Shaping a minibinder for rabbit albumin

This site on a domain of rabbit albumin poses a mixed chemical problem: its helices display leucines and aromatic rings right beside arginines and lysines. A binder has to cover the greasy groups while leaving the charged ones with water or a polar partner.

Target sequence: GKSLISAAQERLRCASIQKFGDRAYKAWALVRLSQRFPKADFTDISKIVTDLTKVHKECCHGDLLECADDRADLAKYMCEHQETISSHLKECCDKPILEKAHCIYGLHNDETPAGLPAVAEEFVEDKDVCKNYEEAKDLFLGKFLYEYSRRHPDYSVVLLLRLGKAYEATLKKCCATDDPHACYAKVLDEFQP

Starting binder, 63 residues in three helices: MVTPDKLEKIYYKAMALLIGDDELGEKYGKEFKREIENKSPKELEILHDFVQDILDMALEGFN

A model of the two together, with the target as the first chain:
Amino acid sequence: GKSLISAAQERLRCASIQKFGDRAYKAWALVRLSQRFPKADFTDISKIVTDLTKVHKECCHGDLLECADDRADLAKYMCEHQETISSHLKECCDKPILEKAHCIYGLHNDETPAGLPAVAEEFVEDKDVCKNYEEAKDLFLGKFLYEYSRRHPDYSVVLLLRLGKAYEATLKKCCATDDPHACYAKVLDEFQP
Amino acid sequence: MVTPDKLEKIYYKAMALLIGDDELGEKYGKEFKREIENKSPKELEILHDFVQDILDMALEGFN
Repeated sequence: GKSLISAAQERLRCASIQKFGDRAYKAWALVRLSQRFPKADFTDISKIVTDLTKVHKECCHGDLLECADDRADLAKYMCEHQETISSHLKECCDKPILEKAHCIYGLHNDETPAGLPAVAEEFVEDKDVCKNYEEAKDLFLGKFLYEYSRRHPDYSVVLLLRLGKAYEATLKKCCATDDPHACYAKVLDEFQP
Repeated sequence: MVTPDKLEKIYYKAMALLIGDDELGEKYGKEFKREIENKSPKELEILHDFVQDILDMALEGFN
């Protein structure tokens, strides 16, 4: 944020973290950042989500020196990897350290890469969907949100979170059956836009 | 066009829902408006997107 993150902005952010909880707040951040940085790979987005959430929680708990240090570290990381994260970062990364994070916070969405494969290839058609889900449920669901969100900067965050919850519910139901693919392929075909 | 008056209204509603206190939410909305009165149209647009997302999430009841 700006050296000038208003007390009111911080108040709203902290209230939302408290009300929604860590998991929901990270999911929101994941969706928004995937829409903003659609060229970044999932590893980078995941790290940014984790680090940003930590920064915000530190500021909300009154750990202001840690918050400031970690915010600067995050901006430094993003600038060191700007070539793979966003073409828009150069403008911000050329700014003085005190302005850099504020500039990044205000960036517009980068363009979605051309030629991305259909989300269904990894999340419906792949025979290992249930195995991958069971091995690391939140990581797998996070990957789904990332892939869907980066393809849909035009969808609201709430719509995308709803899609993620529907996908999670479908996997919980279908992966417990004798023929999971038949189960979730039918359900997810009904979710086709 | 995003205005400080519009932002006050959505901030108030979001805060009231998040903290469960309409009167305190309204107070915070007025404080927010004072902080943003001199912001540029671009800055107001960015603030709007932030506050609107949170309001939308609060109305959905995500947790």

All structures and binding effects here are computed, and none is measured. Each step mutates the binder's baseline, the best design so far.

1. What follows from phenylalanine in place of Met15, leucine in place of Glu35 and tryptophan in place of Phe50, one mutation per helix? Met15 touches albumin's Arg11, Leu12 and Ala15, Glu35 hydrogen-bonds to albumin's Ser6 and Ala8 backbone, and Phe50 meets albumin's Leu12 and Arg13. Result: The predicted effect is about neutral, so the baseline stays. Trp50 adds albumin's Gln9 and Trp28, but Leu35 cannot make the old hydrogen bonds. Gains and losses may cancel.

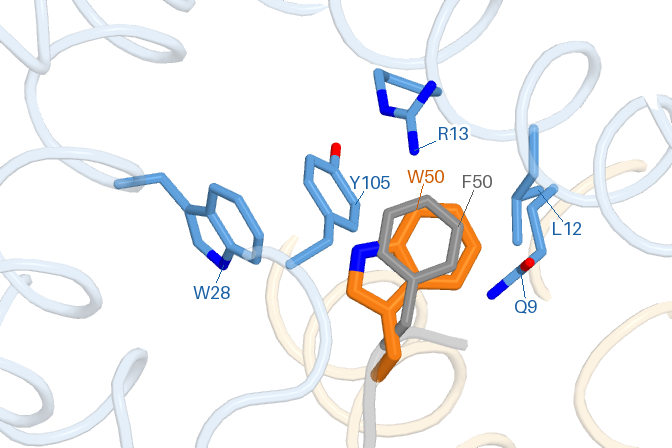
Tryptophan (orange) in place of Phe50 (gray), with albumin's Gln9, Leu12, Arg13 and Trp28 (blue). Dashes in these pictures mark polar contacts in a single prediction; only those that persist from model to model count as bonds in the text.

2. What about aspartate in place of Tyr28 and alanine in place of Glu35, both in helix 2? Tyr28 lies against albumin's Arg11. Result: The predicted effect is strongly negative. Asp28 hardly reaches that arginine, and Ala35 trades hydrogen bonds for contact with albumin's Leu4. Shortening both side chains probably loosens this helix's hold.

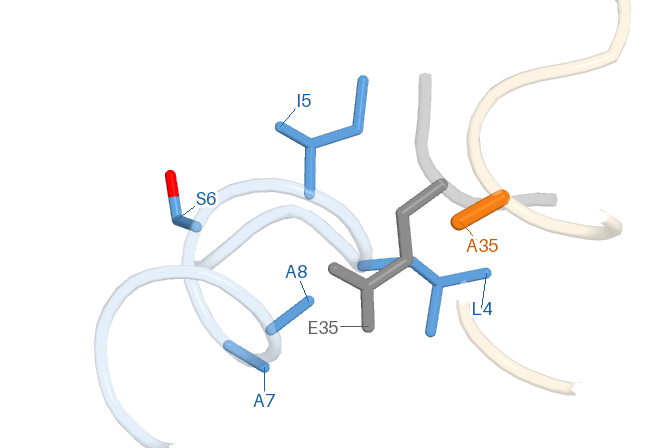
Alanine in place of Glu35, with albumin's Leu4, Ser6 and Ala8.

3. How does phenylalanine in place of Met15 fare with aspartate in place of Lys42, a helix 3 residue without steady target contact? Result: The predicted effect is positive, and both enter the baseline. Phe15 keeps methionine's three partners, while Asp42 only grazes albumin's His108. A rigid ring may cover the patch better, though the charge reversal could also contribute.

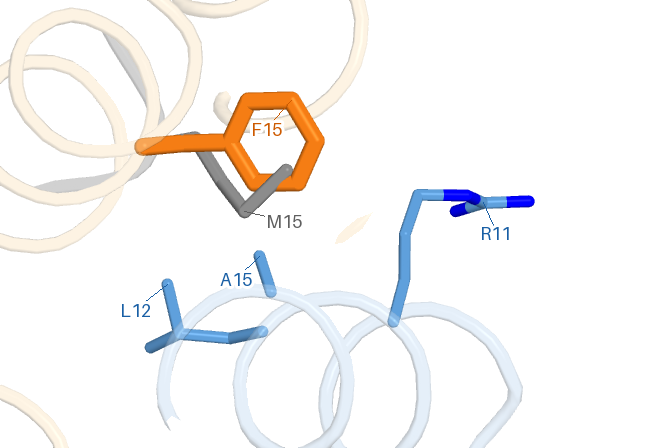
Phenylalanine in place of Met15, with albumin's Arg11, Leu12 and Ala15.

4. What happens with tyrosine in place of Glu35, histidine in place of Ile46 and isoleucine in place of Asp53? In helix 3, Ile46 touches albumin's Gly106, while Asp53 hydrogen-bonds to albumin's Trp28 and pairs with its Arg32. Result: A large negative effect is predicted. His46 gains a hydrogen bond to the glycine's backbone, but positions 35 and 53 lose their polar bonds, and binder Glu31 loses its salt bridge to albumin's Arg11. These losses probably outweigh the gain.

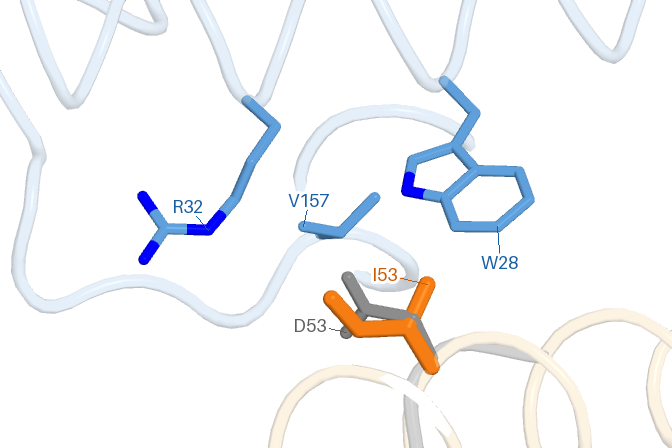
Isoleucine in place of Asp53, with albumin's Trp28, Arg32 and Val157.

5. What of valine in place of Leu18, alanine in place of Glu35 and lysine in place of Ile46? Leu18, in helix 1, contacts albumin's Ala15, Ser16, Lys19 and Phe20. Result: Predicted binding is essentially unchanged, and the baseline stands. Val18 retains only albumin's Ala15 and Lys19, while Lys46 hydrogen-bonds to the target's Gly106 backbone, perhaps compensating. Glu35 thus appears dispensable in some combinations.

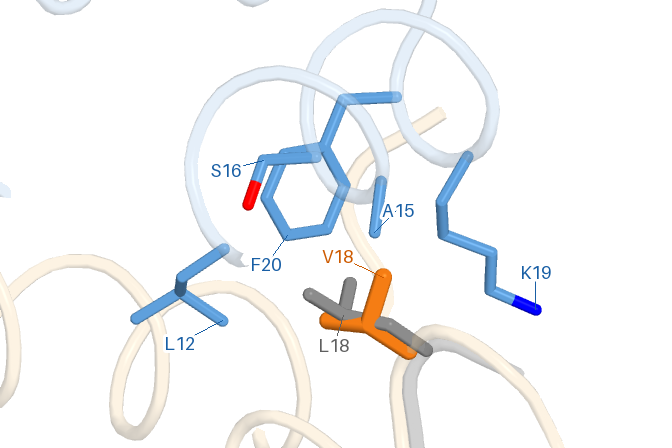
Valine in place of Leu18, with albumin's Ala15, Ser16, Lys19 and Phe20.

6. How do tryptophan in place of Tyr11 and leucine in place of Ile54 perform? Tyr11, in helix 1, hydrogen-bonds to albumin's Ala8 backbone and touches its Leu12. Ile54, in helix 3, meets albumin's Leu12, Ser16 and Phe20. Result: The predicted effect is strongly negative. The binder cannot be placed reliably, so no contacts explain this. A larger ring or altered branching might fit poorly around albumin's Leu12.

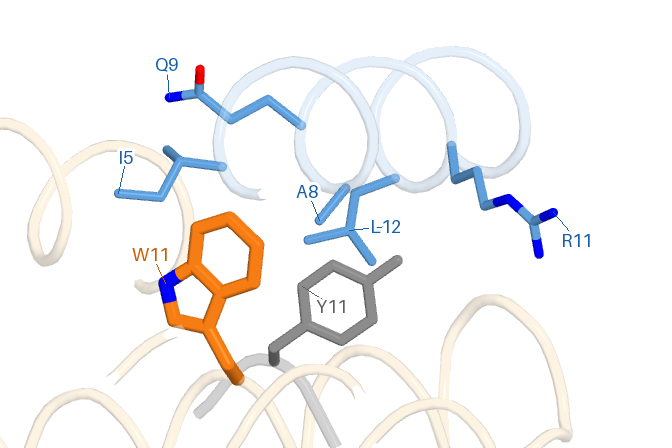
Tryptophan in place of Tyr11, with albumin's Ala8 and Leu12.

7. What comes of leucine in place of Glu35 and aspartate in place of Glu60? Glu60, late in helix 3, touches albumin's Val158 and forms a salt bridge with its Arg162. Result: A slightly negative effect is predicted. Asp60 keeps both contacts, while Leu35 rests against albumin's Leu4 and Ile5. The cost may lie in hydrogen bonds lost at binder positions 35 and 53.

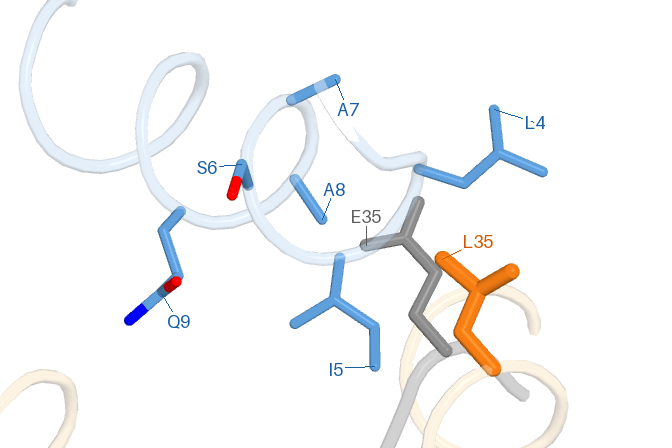
Leucine in place of Glu35, with albumin's Leu4, Ile5, Ser6 and Ala8.

8. What about serine in place of Asp49 and tryptophan in place of Phe50? Asp49 only brushes albumin's Arg32, and its neighbour Phe50 covers albumin's Gln9, Leu12 and Arg13. Result: The pair has a positive predicted effect and joins the baseline. Ser49 hydrogen-bonds to albumin's Arg32, and the broader Trp50 ring also reaches albumin's Trp28. Either could account for the gain.

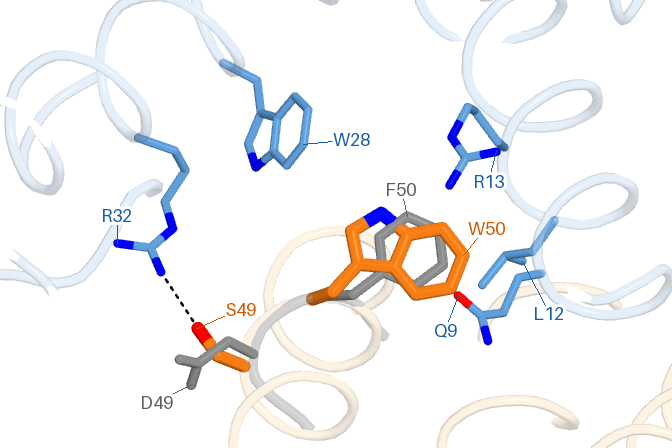
Tryptophan in place of Phe50 and serine in place of Asp49, with albumin's Arg13, Trp28 and Arg32.

9. What if methionine goes back in place of Phe15, and phenylalanine in place of Trp50? Both current rings touch albumin's Leu12. Result: The predicted effect is negative. Met15 keeps the same partners, but position 50 loses albumin's Gln9 and binder Ser49 loses its hydrogen bond. Since Asp42 and Ser49 remain in the binder, at least one of the replaced rings appears to matter.

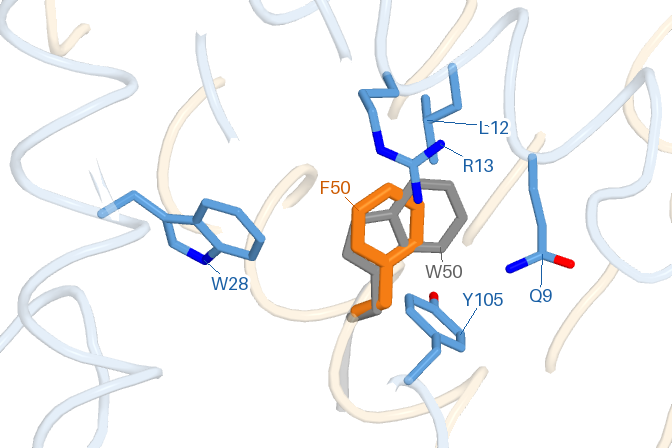
Phenylalanine in place of Trp50, with albumin's Gln9, Leu12, Arg13 and Trp28.

10. How does the design respond to glutamine in place of Leu18, tyrosine in place of Ile54 and leucine in place of Met57? All three touch albumin's Phe20, and Met57 also meets the target's Trp28 and Leu161. Result: The effect is predicted to be strongly negative. No dependable binding geometry emerges, so added polarity or bulk on this greasy patch is only a possible cause.

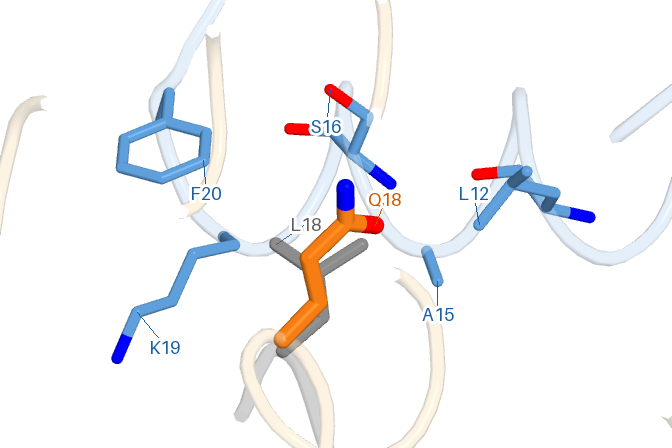
Glutamine in place of Leu18, with albumin's Ala15, Ser16, Lys19 and Phe20.

11. What follows from methionine in place of Leu47, leucine in place of Gly61 and glutamine in place of Phe62, all in helix 3? Leu47 touches albumin's Gln9, Gly61 has no steady partner, and Phe62 meets albumin's Val158, Leu161 and Lys165. Result: A positive predicted effect brings all three into the baseline. Leu61 covers albumin's Lys19 and Phe20, while Met47 makes little contact and Gln62 none that persists. The new leucine packing is a plausible cause, though it is not tested alone.

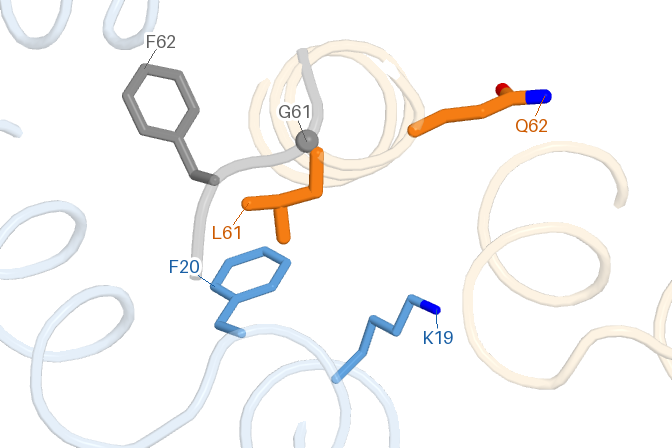
Glutamine in place of Phe62 and leucine in place of Gly61, with albumin's Lys19 and Phe20 and the old binder overlaid on the new pose.

12. What about glutamine in place of Phe15, tyrosine in place of Phe32 and valine in place of Glu60? Their partners include albumin's Arg11, Ala8 and Arg162, respectively. Result: The predicted effect is negative. Tyr32 keeps its contact, but Gln15 holds only albumin's Leu12, and Val60 cannot form the salt bridge. Thinner packing and the lost charge pair probably outweigh new hydrogen bonds to the backbone of albumin's Lys2 and Ser3.

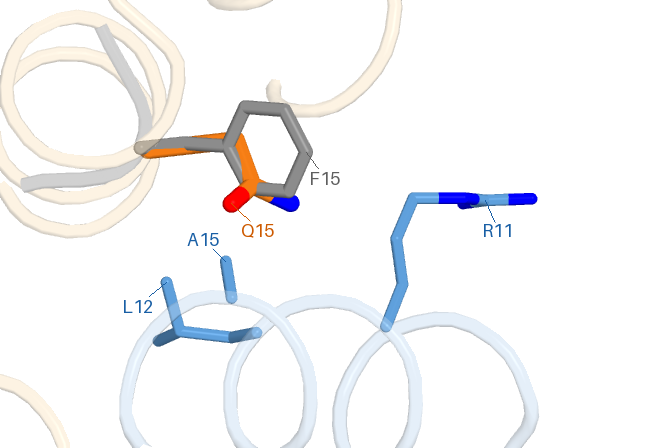
Glutamine in place of Phe15, with albumin's Arg11, Leu12 and Ala15.

13. How do asparagine in place of Glu35 and serine in place of Ile46 fare? Glu35 still bonds to albumin's Ser6 and Ala8, and Ile46 now touches albumin's Gly106 and His108. Result: A large negative effect is predicted. Asn35 touches only albumin's Leu4, and Ser46 finds no stable partner. Both may be too short to replace what is lost.

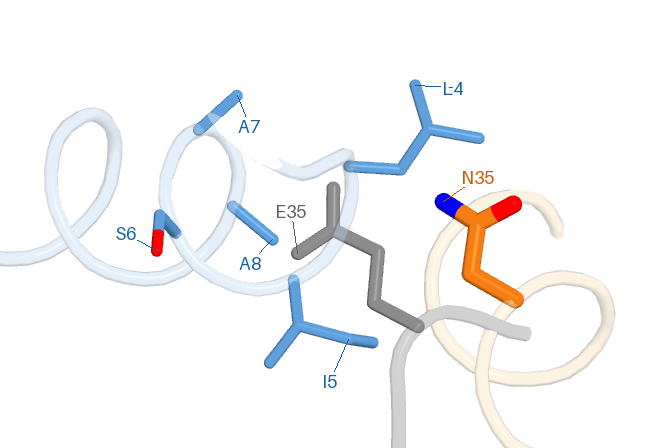
Asparagine in place of Glu35, with albumin's Leu4, Ser6 and Ala8.

14. What happens with phenylalanine in place of both Ile46 and Trp50, plus aspartate in place of Glu60? Trp50 now spans albumin's Gln9, Leu12, Arg13 and Arg32. Result: The predicted effect is strongly negative. Phe46 exchanges albumin's His108 for its Tyr105, Phe50 misses albumin's Arg32, and Asp60 keeps its salt bridge. Binder Asp53 and Ile54 also lose interactions with albumin's Trp28, suggesting that helix 3 sits less snugly.

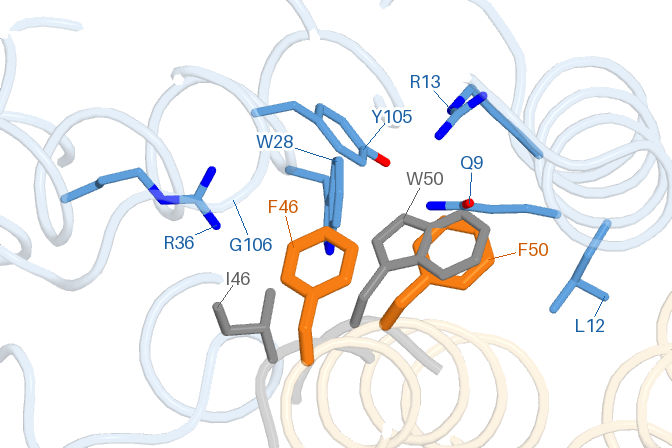
Phenylalanine in place of both Trp50 and Ile46, with albumin's Leu12, Arg13, Trp28, Tyr105 and Gly106.

The best design is the baseline from step 11, predicted to bind far better than the start. It carries Phe15, Asp42, Met47, Ser49, Trp50, Leu61 and Gln62.

Final sequence: MVTPDKLEKIYYKAFALLIGDDELGEKYGKEFKREIENKSPDELEIMHSWVQDILDMALELQN

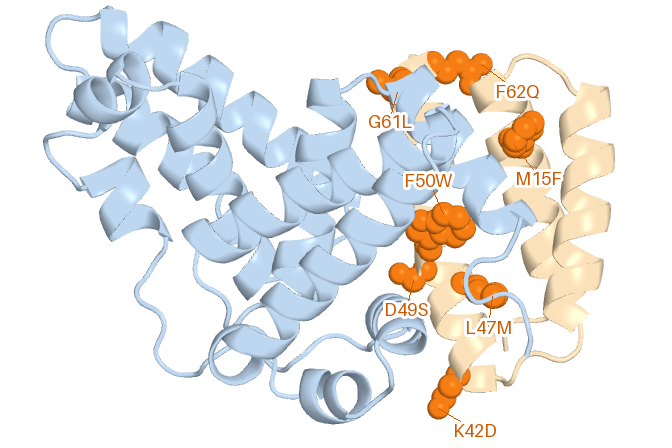
The final complex, with albumin pale blue, the binder pale orange and side chains that differ from the start as orange spheres.

The predictions favor a hydrophobic centre on the binder. Aromatic Tyr11, Phe15 and Trp50 join Ile54 around albumin's Leu12, and the nonpolar chains of Leu18, Met57 and Leu61 cover albumin's Phe20. Binder Tyr28 and Phe32 add rings against the target's Arg11 and Ala8, and binder Ile46 meets the target's Gly106.

Around that centre, they favor acidic side chains: binder Glu31, Asp53 and Glu60 pair with albumin's Arg11, Arg32 and Arg162, respectively. Binder Glu35 supplies hydrogen bonds, and although its loss is sometimes tolerated, no step that replaces it improves the prediction.

They disfavor glutamine at binder positions 15 and 18, reshaping Tyr11 or Ile54, shortening Tyr28, and removing the charge at 53 or 60. Each warning comes from mutations made together, so it is firmer for the combination than for any single residue.